# Tuning a minibinder against HPr, mutation by mutation

The starting design is a helical minibinder of 92 residues, modelled against the phosphocarrier protein HPr from Lachnospiraceae. All structures and binding outcomes here are computer predictions, not measurements.

Target sequence: MKQFDFVVQASVGIHARPAMQLVNLTRKFQSNIKLSYNGNSANAKNIVSVLMLRANQGAEVVFLINGPDEEEAYKQLQEFCETNL

Starting binder sequence: SGAAEAVELIKVLLEVEESVVEDDELVRRIRRLKRKAERAERRAGSRGARREAERLVREYEDLADAIVRRTPNVDRRQYHKAKRLVREEFNQ

Modelled complex:
């Protein structure tokens, strides 16, 4: 199991376009990926659940990654967040 | 404005729905609404843009309802939440 936190820099937050980009990435992995914010959690492969977190700019979010490809998912998700969020 | 953001949200939701819906008639409706949303996005800020966005919201709500009615084993709660997200975004 891998875990990291990230503070959202994107001005729109994790909203429509960034959320779709995130889901497109997370769906490539077999691992379960959970995204948590402010006491709520979402399956990061589910676009509606991610959007319902309402993680705006400045939100501290936590990714929990568990599965056979968790190391690669961890690496790519960290890079995605740094580049896109 | 909430109108422009709602149009973008509709586009994103339709992209996901297109990838999982198998009913040919519904896929054609999804694609048609995507094209309408793309045109509306290009006209953001123009006179009438908010009324156009509200029409798209209504069309999305109708399409989501049709998907729920016609798709066996669909997650109805997810579609109800999607409609709520779109309407709430529009009202901001």
């Amino acid at each position: 199991m891998k875990q990291f936190d990230f503070v959202v820099q994107a001005s729109v937050g994790i909203h429509a376009r960034p959320a779709m980009q995130l889901v497109n990435l997370t769906r490539k992995f077999q691992s379960n990926i959970k995204l948590s914010y402010n006491g709520n959690s979402a399956n990061a492969k589910n676009i509606v659940s991610v959007l319902m977190l309402r993680a705006n700019q400045g939100a501290e979010v936590v990714f929990l990654i568990n599965g056979p490809d968790e190391e690669e998912a961890y690496k790519q998700l960290q890079e995605f967040c740094e580049t896109n969020l | 404005s909430g109108a422009a953001e709602a149009v973008e949200l509709i586009k994103v939701l339709l992209e996901v729905e297109e990838s999982v819906v198998e009913d040919d008639e519904l896929v054609r409706r999804i694609r048609r609404l995507k094209r309408k949303a793309e045109r509306a996005e290009r006209r953001a800020g123009s006179r009438g843009a908010r009324r156009e966005a509200e029409r798209l919201v209504r069309e999305y709500e109708d399409l989501a309802d049709a998907i729920v009615r016609r798709t066996p084993n669909v997650d109805r709660r997810q579609y109800h939440k999607a409609k709520r997200l779109v309407r709430e975004e529009f009202n901001q």

The binder rests on HPr through helices 1 and 4. On helix 1, E8 lies against target A16 and forms a salt bridge with target R17, while K11 puts a positive charge near that same arginine. Binder V12 meets target A16, M20 and I47, and binder V16 also touches I47.

On helix 4, Q78 hydrogen-bonds to target N46 and leans on target V48, and L85 covers target L51 and M52. Binder E88 forms a salt bridge with target R54, and binder E89 hydrogen-bonds to target H15.

Each variant is made from the best design so far, called the reference, and compared with it. The starting design is the first reference.

## E8M and L13V

Both mutations lie in helix 1, where E8 contacts target A16 and R17, and L13 only grazes target I47 and V48. In this variant, predicted binding is weaker than in the reference, which stays as it is.

The model cannot place the variant with confidence, so there are no new contacts to read. Losing the salt bridge is a plausible cost, since methionine is uncharged, but the smaller side chain at position 13 may also matter.

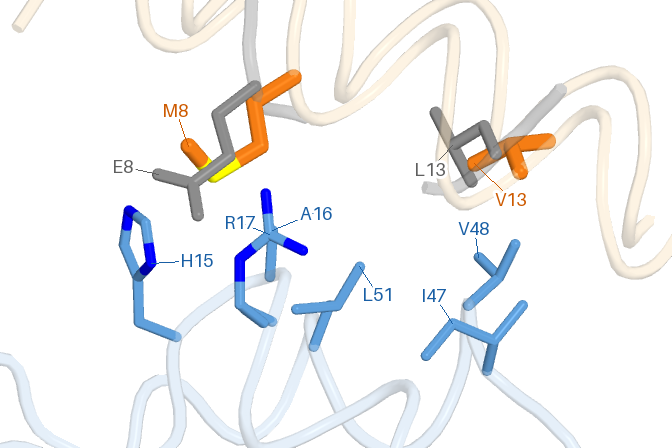
E8M and L13V are shown with old side chains in gray, new ones in orange, and target H15, A16, R17, I47, V48 and L51 in blue. Throughout, dashed lines are the polar contacts of just the one model drawn; the text follows the consensus of the predictions, so the two can differ.

## K81Q

Binder K81, on helix 4, just brushes target V48. With glutamine in its place, predicted binding moves neither up nor down to any clear degree, and the reference is kept.

Q81 settles against target M52. Gaining a contact in the model does not by itself make a better design.

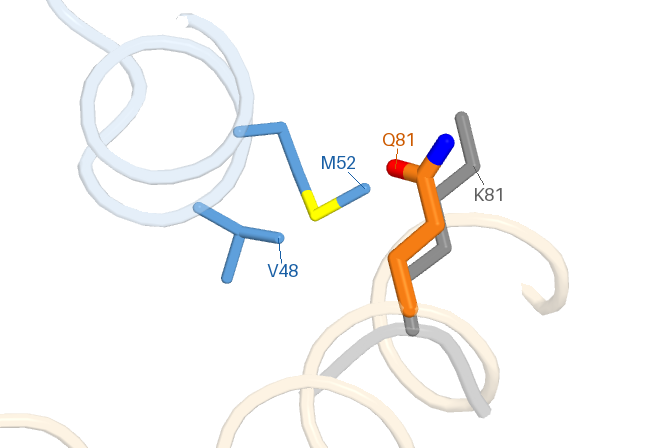
K81Q is shown with target V48 and M52.

## A82Y

Tyrosine replaces A82, a helix 4 residue in marginal contact with target V48. The predicted verdict on binding is strongly unfavorable, and alanine stays.

No reliable bound arrangement emerges. Since even a methyl group reaches the target here, a large aromatic ring probably has too little room.

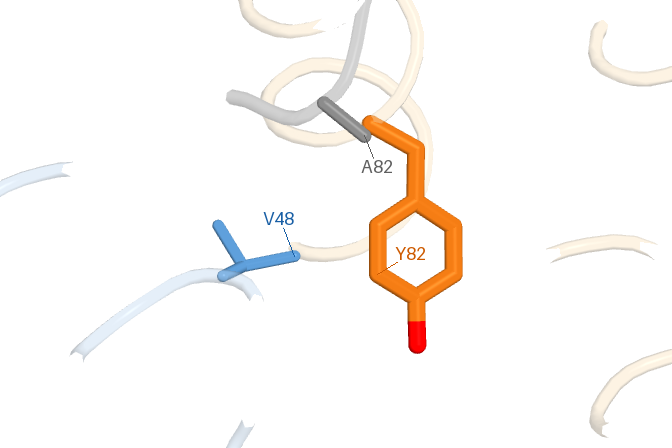
A82Y is shown beside target V48.

## K81F

This mutation exchanges binder K81, with its light touch on target V48, for phenylalanine. The prediction makes K81F a likely setback, and it is dropped.

The variant's position on HPr is uncertain. Glutamine is tolerated at this site, so the rigid, bulky ring is a likelier cause than the loss of charge.

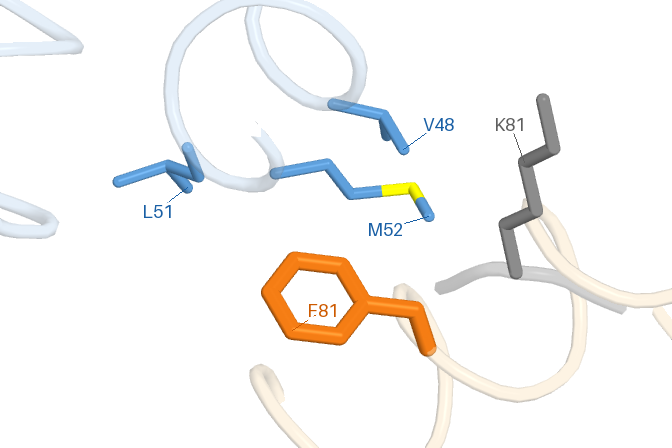
K81F is shown with target V48, L51 and M52.

## Q78F and R84L

Two polar residues on helix 4 become hydrophobic: Q78, which bonds to target N46 and touches target V48, and R84, which skims target M52. The pair is expected to weaken binding and is not carried forward.

The model offers no dependable complex. A phenylalanine side chain cannot keep the hydrogen bond to target N46, which may contribute, though its effect cannot be separated from that of R84L.

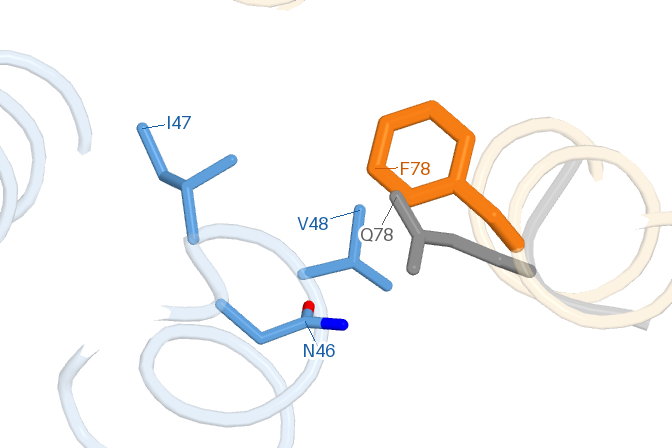
Q78F is shown with target N46, I47 and V48.

## E8W

Tryptophan takes the place of binder E8, the neighbor of target A16 and salt-bridge partner of target R17. Modelled binding is far weaker than in the reference, so glutamate stays.

The new contacts cannot be established. Tryptophan removes the negative charge and adds considerable bulk, and both changes may suit this spot poorly.

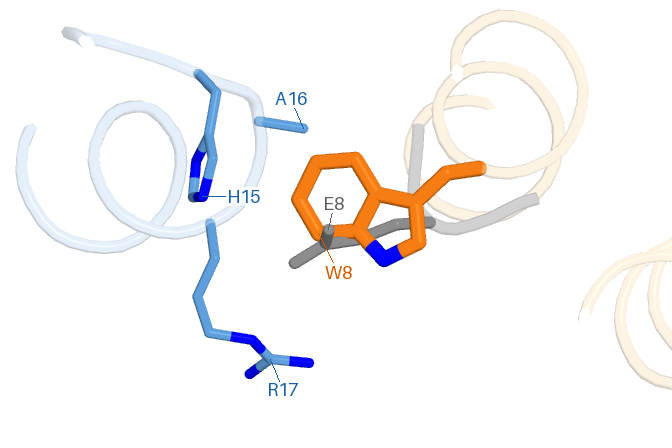
E8W is shown with target H15, A16 and R17.

## L85P

Binder L85, which covers target L51 and M52 from helix 4, becomes proline. The predicted direction for binding is sharply downward, and the reference stands.

No trustworthy placement results. Proline lacks the backbone amide hydrogen that a helix uses for hydrogen bonding, so it probably distorts helix 4 while also giving up leucine's hydrophobic reach.

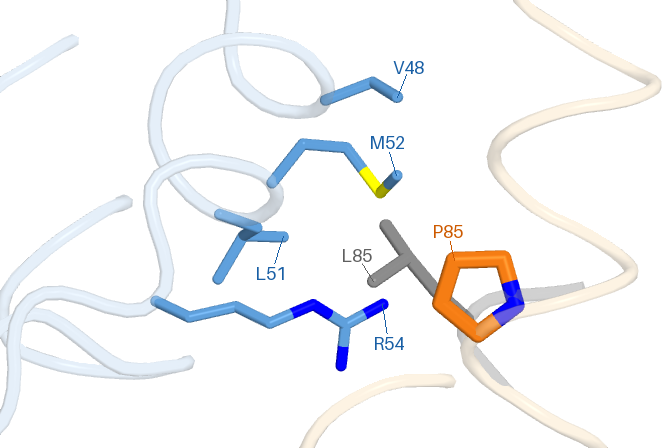
The L85P variant is laid onto the earlier design's pose, with target V48, L51, M52 and R54.

## E89D

Near the end of helix 4, E89 hydrogen-bonds to target H15. Aspartate has the same charge and is one methylene shorter. The computed verdict on binding is strongly favorable, and this variant becomes the reference.

D89 keeps the hydrogen bond and also nestles against the histidine. Further along the helix, binder K81 now lies against target V48 and M52. The shorter acid may let helix 4 seat more closely, which would explain a change two turns from the mutation.

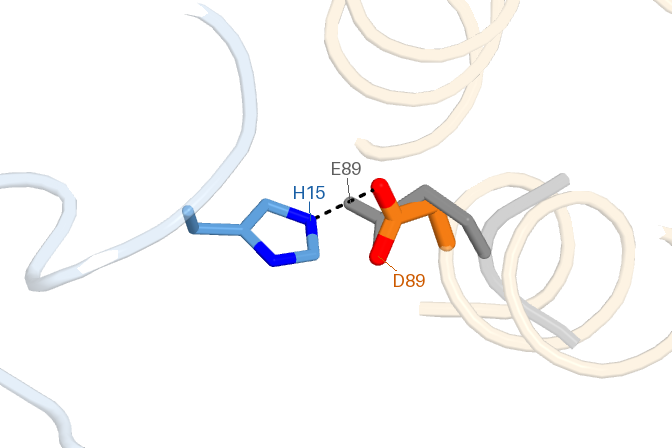
E89D is shown with target H15.

## D62R

This mutation reverses the charge of D62, a helix 3 residue with no lasting contact with HPr. For predicted binding it is likely a wash, and it is not adopted.

R62 makes no steady contact either. A charge away from the interface seems to matter little here.

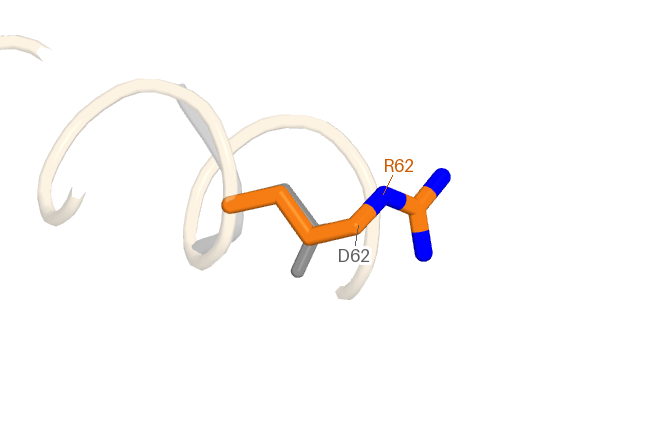
D62R is shown with no target residue near enough to be drawn.

## E15D and L85R

In the reference, E15 on helix 1 rests on target M20, and L85 on helix 4 covers target L51 and M52. Changing them to aspartate and arginine is expected to weaken binding, so neither mutation is kept.

D15 scarcely reaches target M20. R85 still touches target M52 and gains packing and a hydrogen bond with target H15, but it leaves target L51 and brings positive charge near target R54. Lost packing and repulsion probably outweigh the new bond.

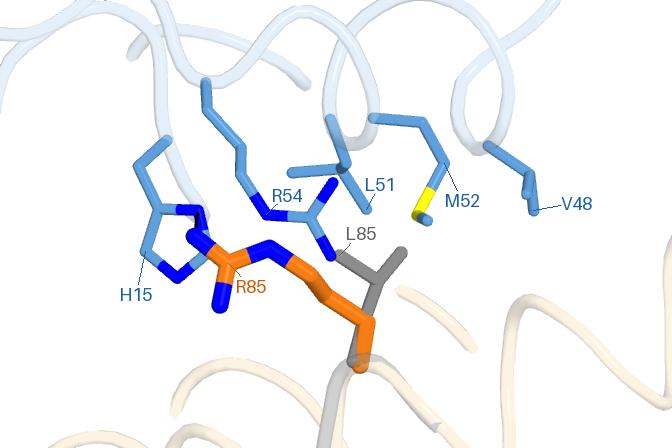
L85R is shown with target H15, V48, L51, M52 and R54.

## A66V and D89E

A66 on helix 3, which has no steady target contact, becomes valine, while binder D89, the partner of target H15, returns to glutamate. The predicted hold on the target is weaker than in the reference, which is retained.

V66 stays out of contact. E89 both bonds to and touches target H15, so the local contacts do not explain the drop, although binder L9 loses its contact with target L51. The earlier E89D result points to the reversal as the likely cause, without excluding A66V.

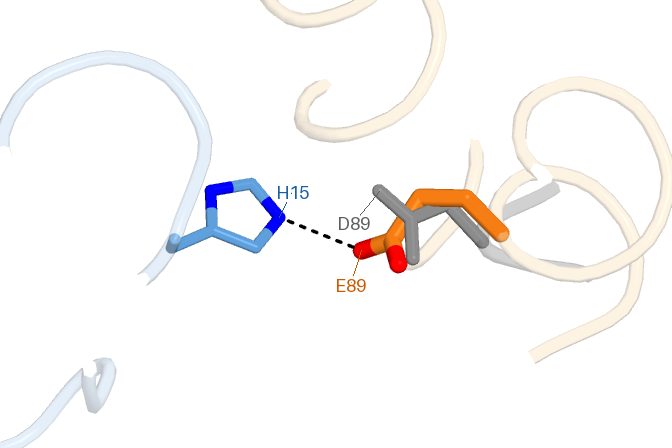
D89E is shown with target H15.

## E8A

Alanine trims back binder E8, which touches target A16 and pairs with target R17. Predicted binding goes down, and the reference keeps its glutamate.

A8 makes no stable contact with HPr. Small and large replacements have now both fared worse, suggesting that glutamate's charge and reach are useful in themselves.

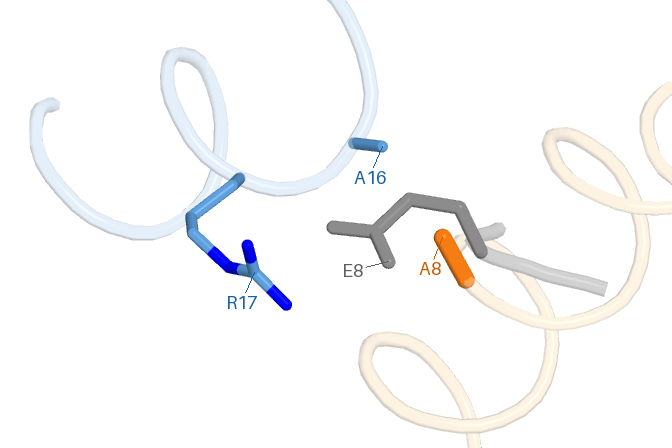
E8A is shown with target A16 and R17.

## Q78D and K81N

Both mutations shorten side chains on helix 4. Q78 bonds to target N46 and touches target V48, while K81 lies on target V48 and M52. The predicted verdict is favorable, and both mutations join E89D in the new reference.

D78 preserves the contacts of glutamine, and N81 keeps only target M52. A charged acceptor may strengthen the hydrogen bond, and a more negative binder may suit a site bearing arginines. The contacts alone do not explain the gain, and neither mutation can take sole credit.

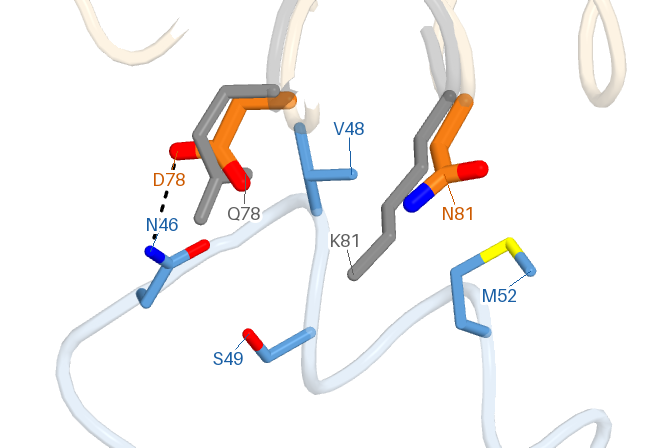
Q78D and K81N are shown with target N46, V48, S49 and M52.

## D78L and D89N

Two acids on helix 4 become neutral: D78, which contacts target N46 and V48, and D89, which engages target H15. By the prediction, this is likely a major setback, and both aspartates stay.

L78 touches target V48 but loses the bond to target N46, and N89 hardly meets target H15. On helix 1, E8 loses its packing with target A16, as does L9 with target L51. Removing both polar anchors may loosen the seating of the whole binder.

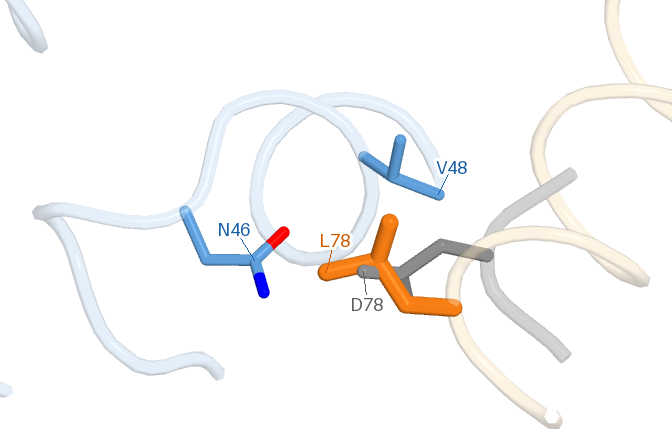
D78L is shown with target N46 and V48.

## D78E and L85V

This variant lengthens binder D78, beside target N46 and V48, and shortens binder L85, over target L51 and M52. It is expected to weaken binding greatly and is set aside.

E78 retains the hydrogen bond and packing, whereas V85 reaches only target L51. The lost contact with target M52 and valine's lower helix propensity are plausible causes, though the longer acid may also shift the fit.

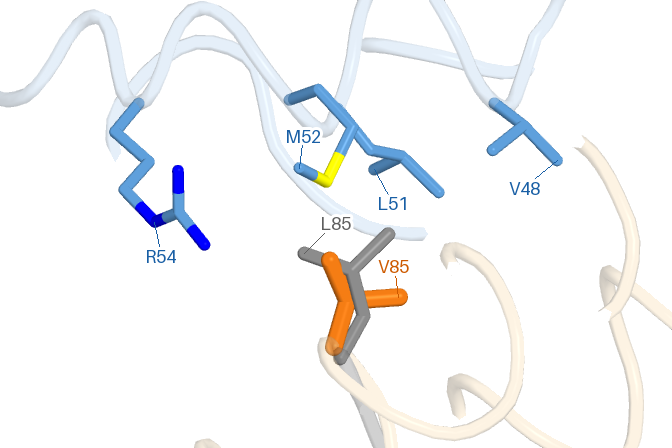
L85V is shown with target V48, L51, M52 and R54.

## K11I and E88D

K11 on helix 1, close to the like charge of target R17, becomes isoleucine. E88 on helix 4, paired with target R54, becomes aspartate. Predicted binding is stronger than in the reference, and this variant takes its place.

I11 only brushes target R17, and D88 keeps the salt bridge to target R54. Binder E8 now also packs against target R17, and E41 on helix 2 gains a salt bridge to it. Removing the lysine may make the arginine more available to these acids, but E88D could contribute too.

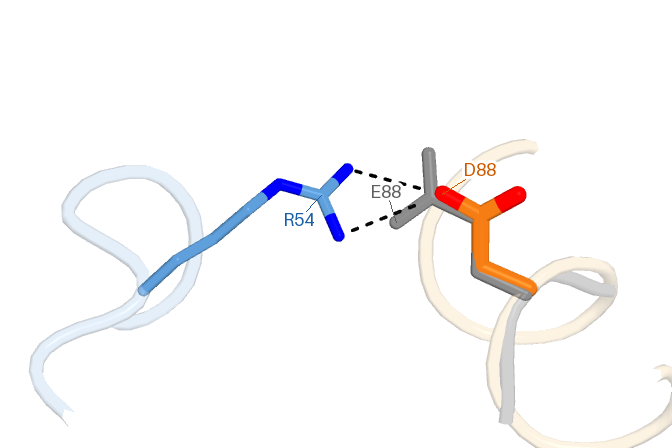
E88D is shown with target R54.

## E15A and D78L

Alanine replaces binder E15, which rests on target M20, and leucine replaces binder D78, which contacts target N46 and V48. The computed direction for binding is downward, so the reference is unchanged.

A15 has no lasting target contact, and L78 keeps target V48 without the hydrogen bond. Either loss could contribute, as neither mutation is tested alone.

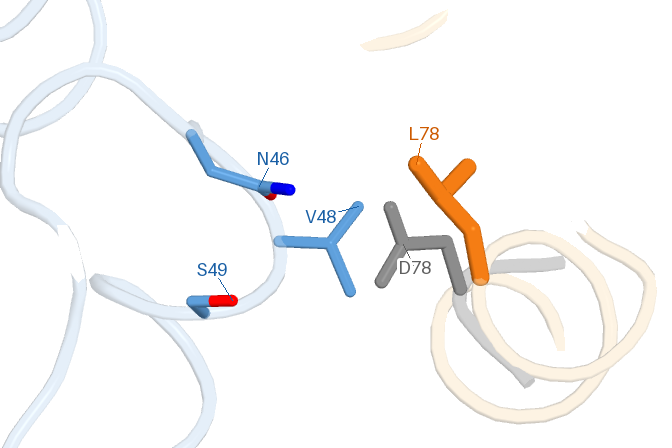
D78L is shown with target N46, V48 and S49.

## The final design and what HPr wants from a binder

The best design carries K11I, Q78D, K81N, E88D and E89D. Its predicted binding is far better than that of the starting design, and its interface is modelled with confidence.

Final binder sequence: SGAAEAVELIIVLLEVEESVVEDDELVRRIRRLKRKAERAERRAGSRGARREAERLVREYEDLADAIVRRTPNVDRRDYHNAKRLVRDDFNQ

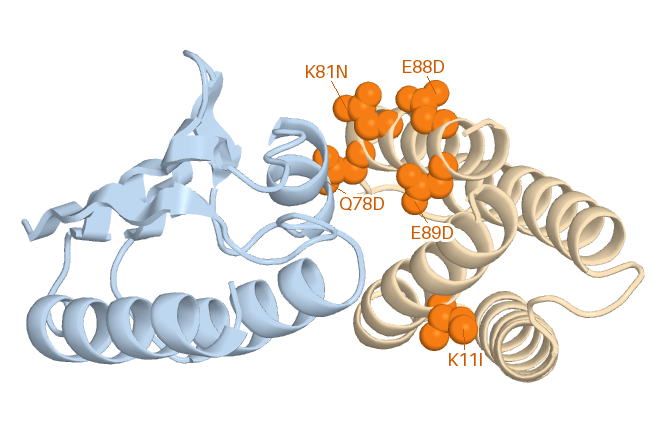
The final complex is shown with HPr in pale blue, the binder in pale orange, and side chains that differ from the start as orange spheres.

The predictions favor a hydrophobic center bordered by acids. At the center, binder L85 spans target L51 and M52, and every variant replacing that leucine fares worse. Binder L9, V12 and V16 add nonpolar contacts with target L51, A16, M20 and I47, although these positions are never varied.

On helix 4, the predictions favor short acids: D89 at target H15, D78 at target N46 and D88 at target R54. The evidence is clearest for D89, since the other two arrive in pairs of mutations. Position 81 accepts a neutral amide against target M52. On helix 1, the favored design keeps longer glutamates, with E15 reaching target M20 and E8 joining helix 2's E41 around target R17, while position 11 is uncharged.

The predictions argue against aromatic rings at binder positions 8, 81 and 82, and against proline at 85. The paired mutations also caution against hydrophobic residues at 78, loss of the acid at 89, and positive charge at 11 or 85, close to the target's arginines.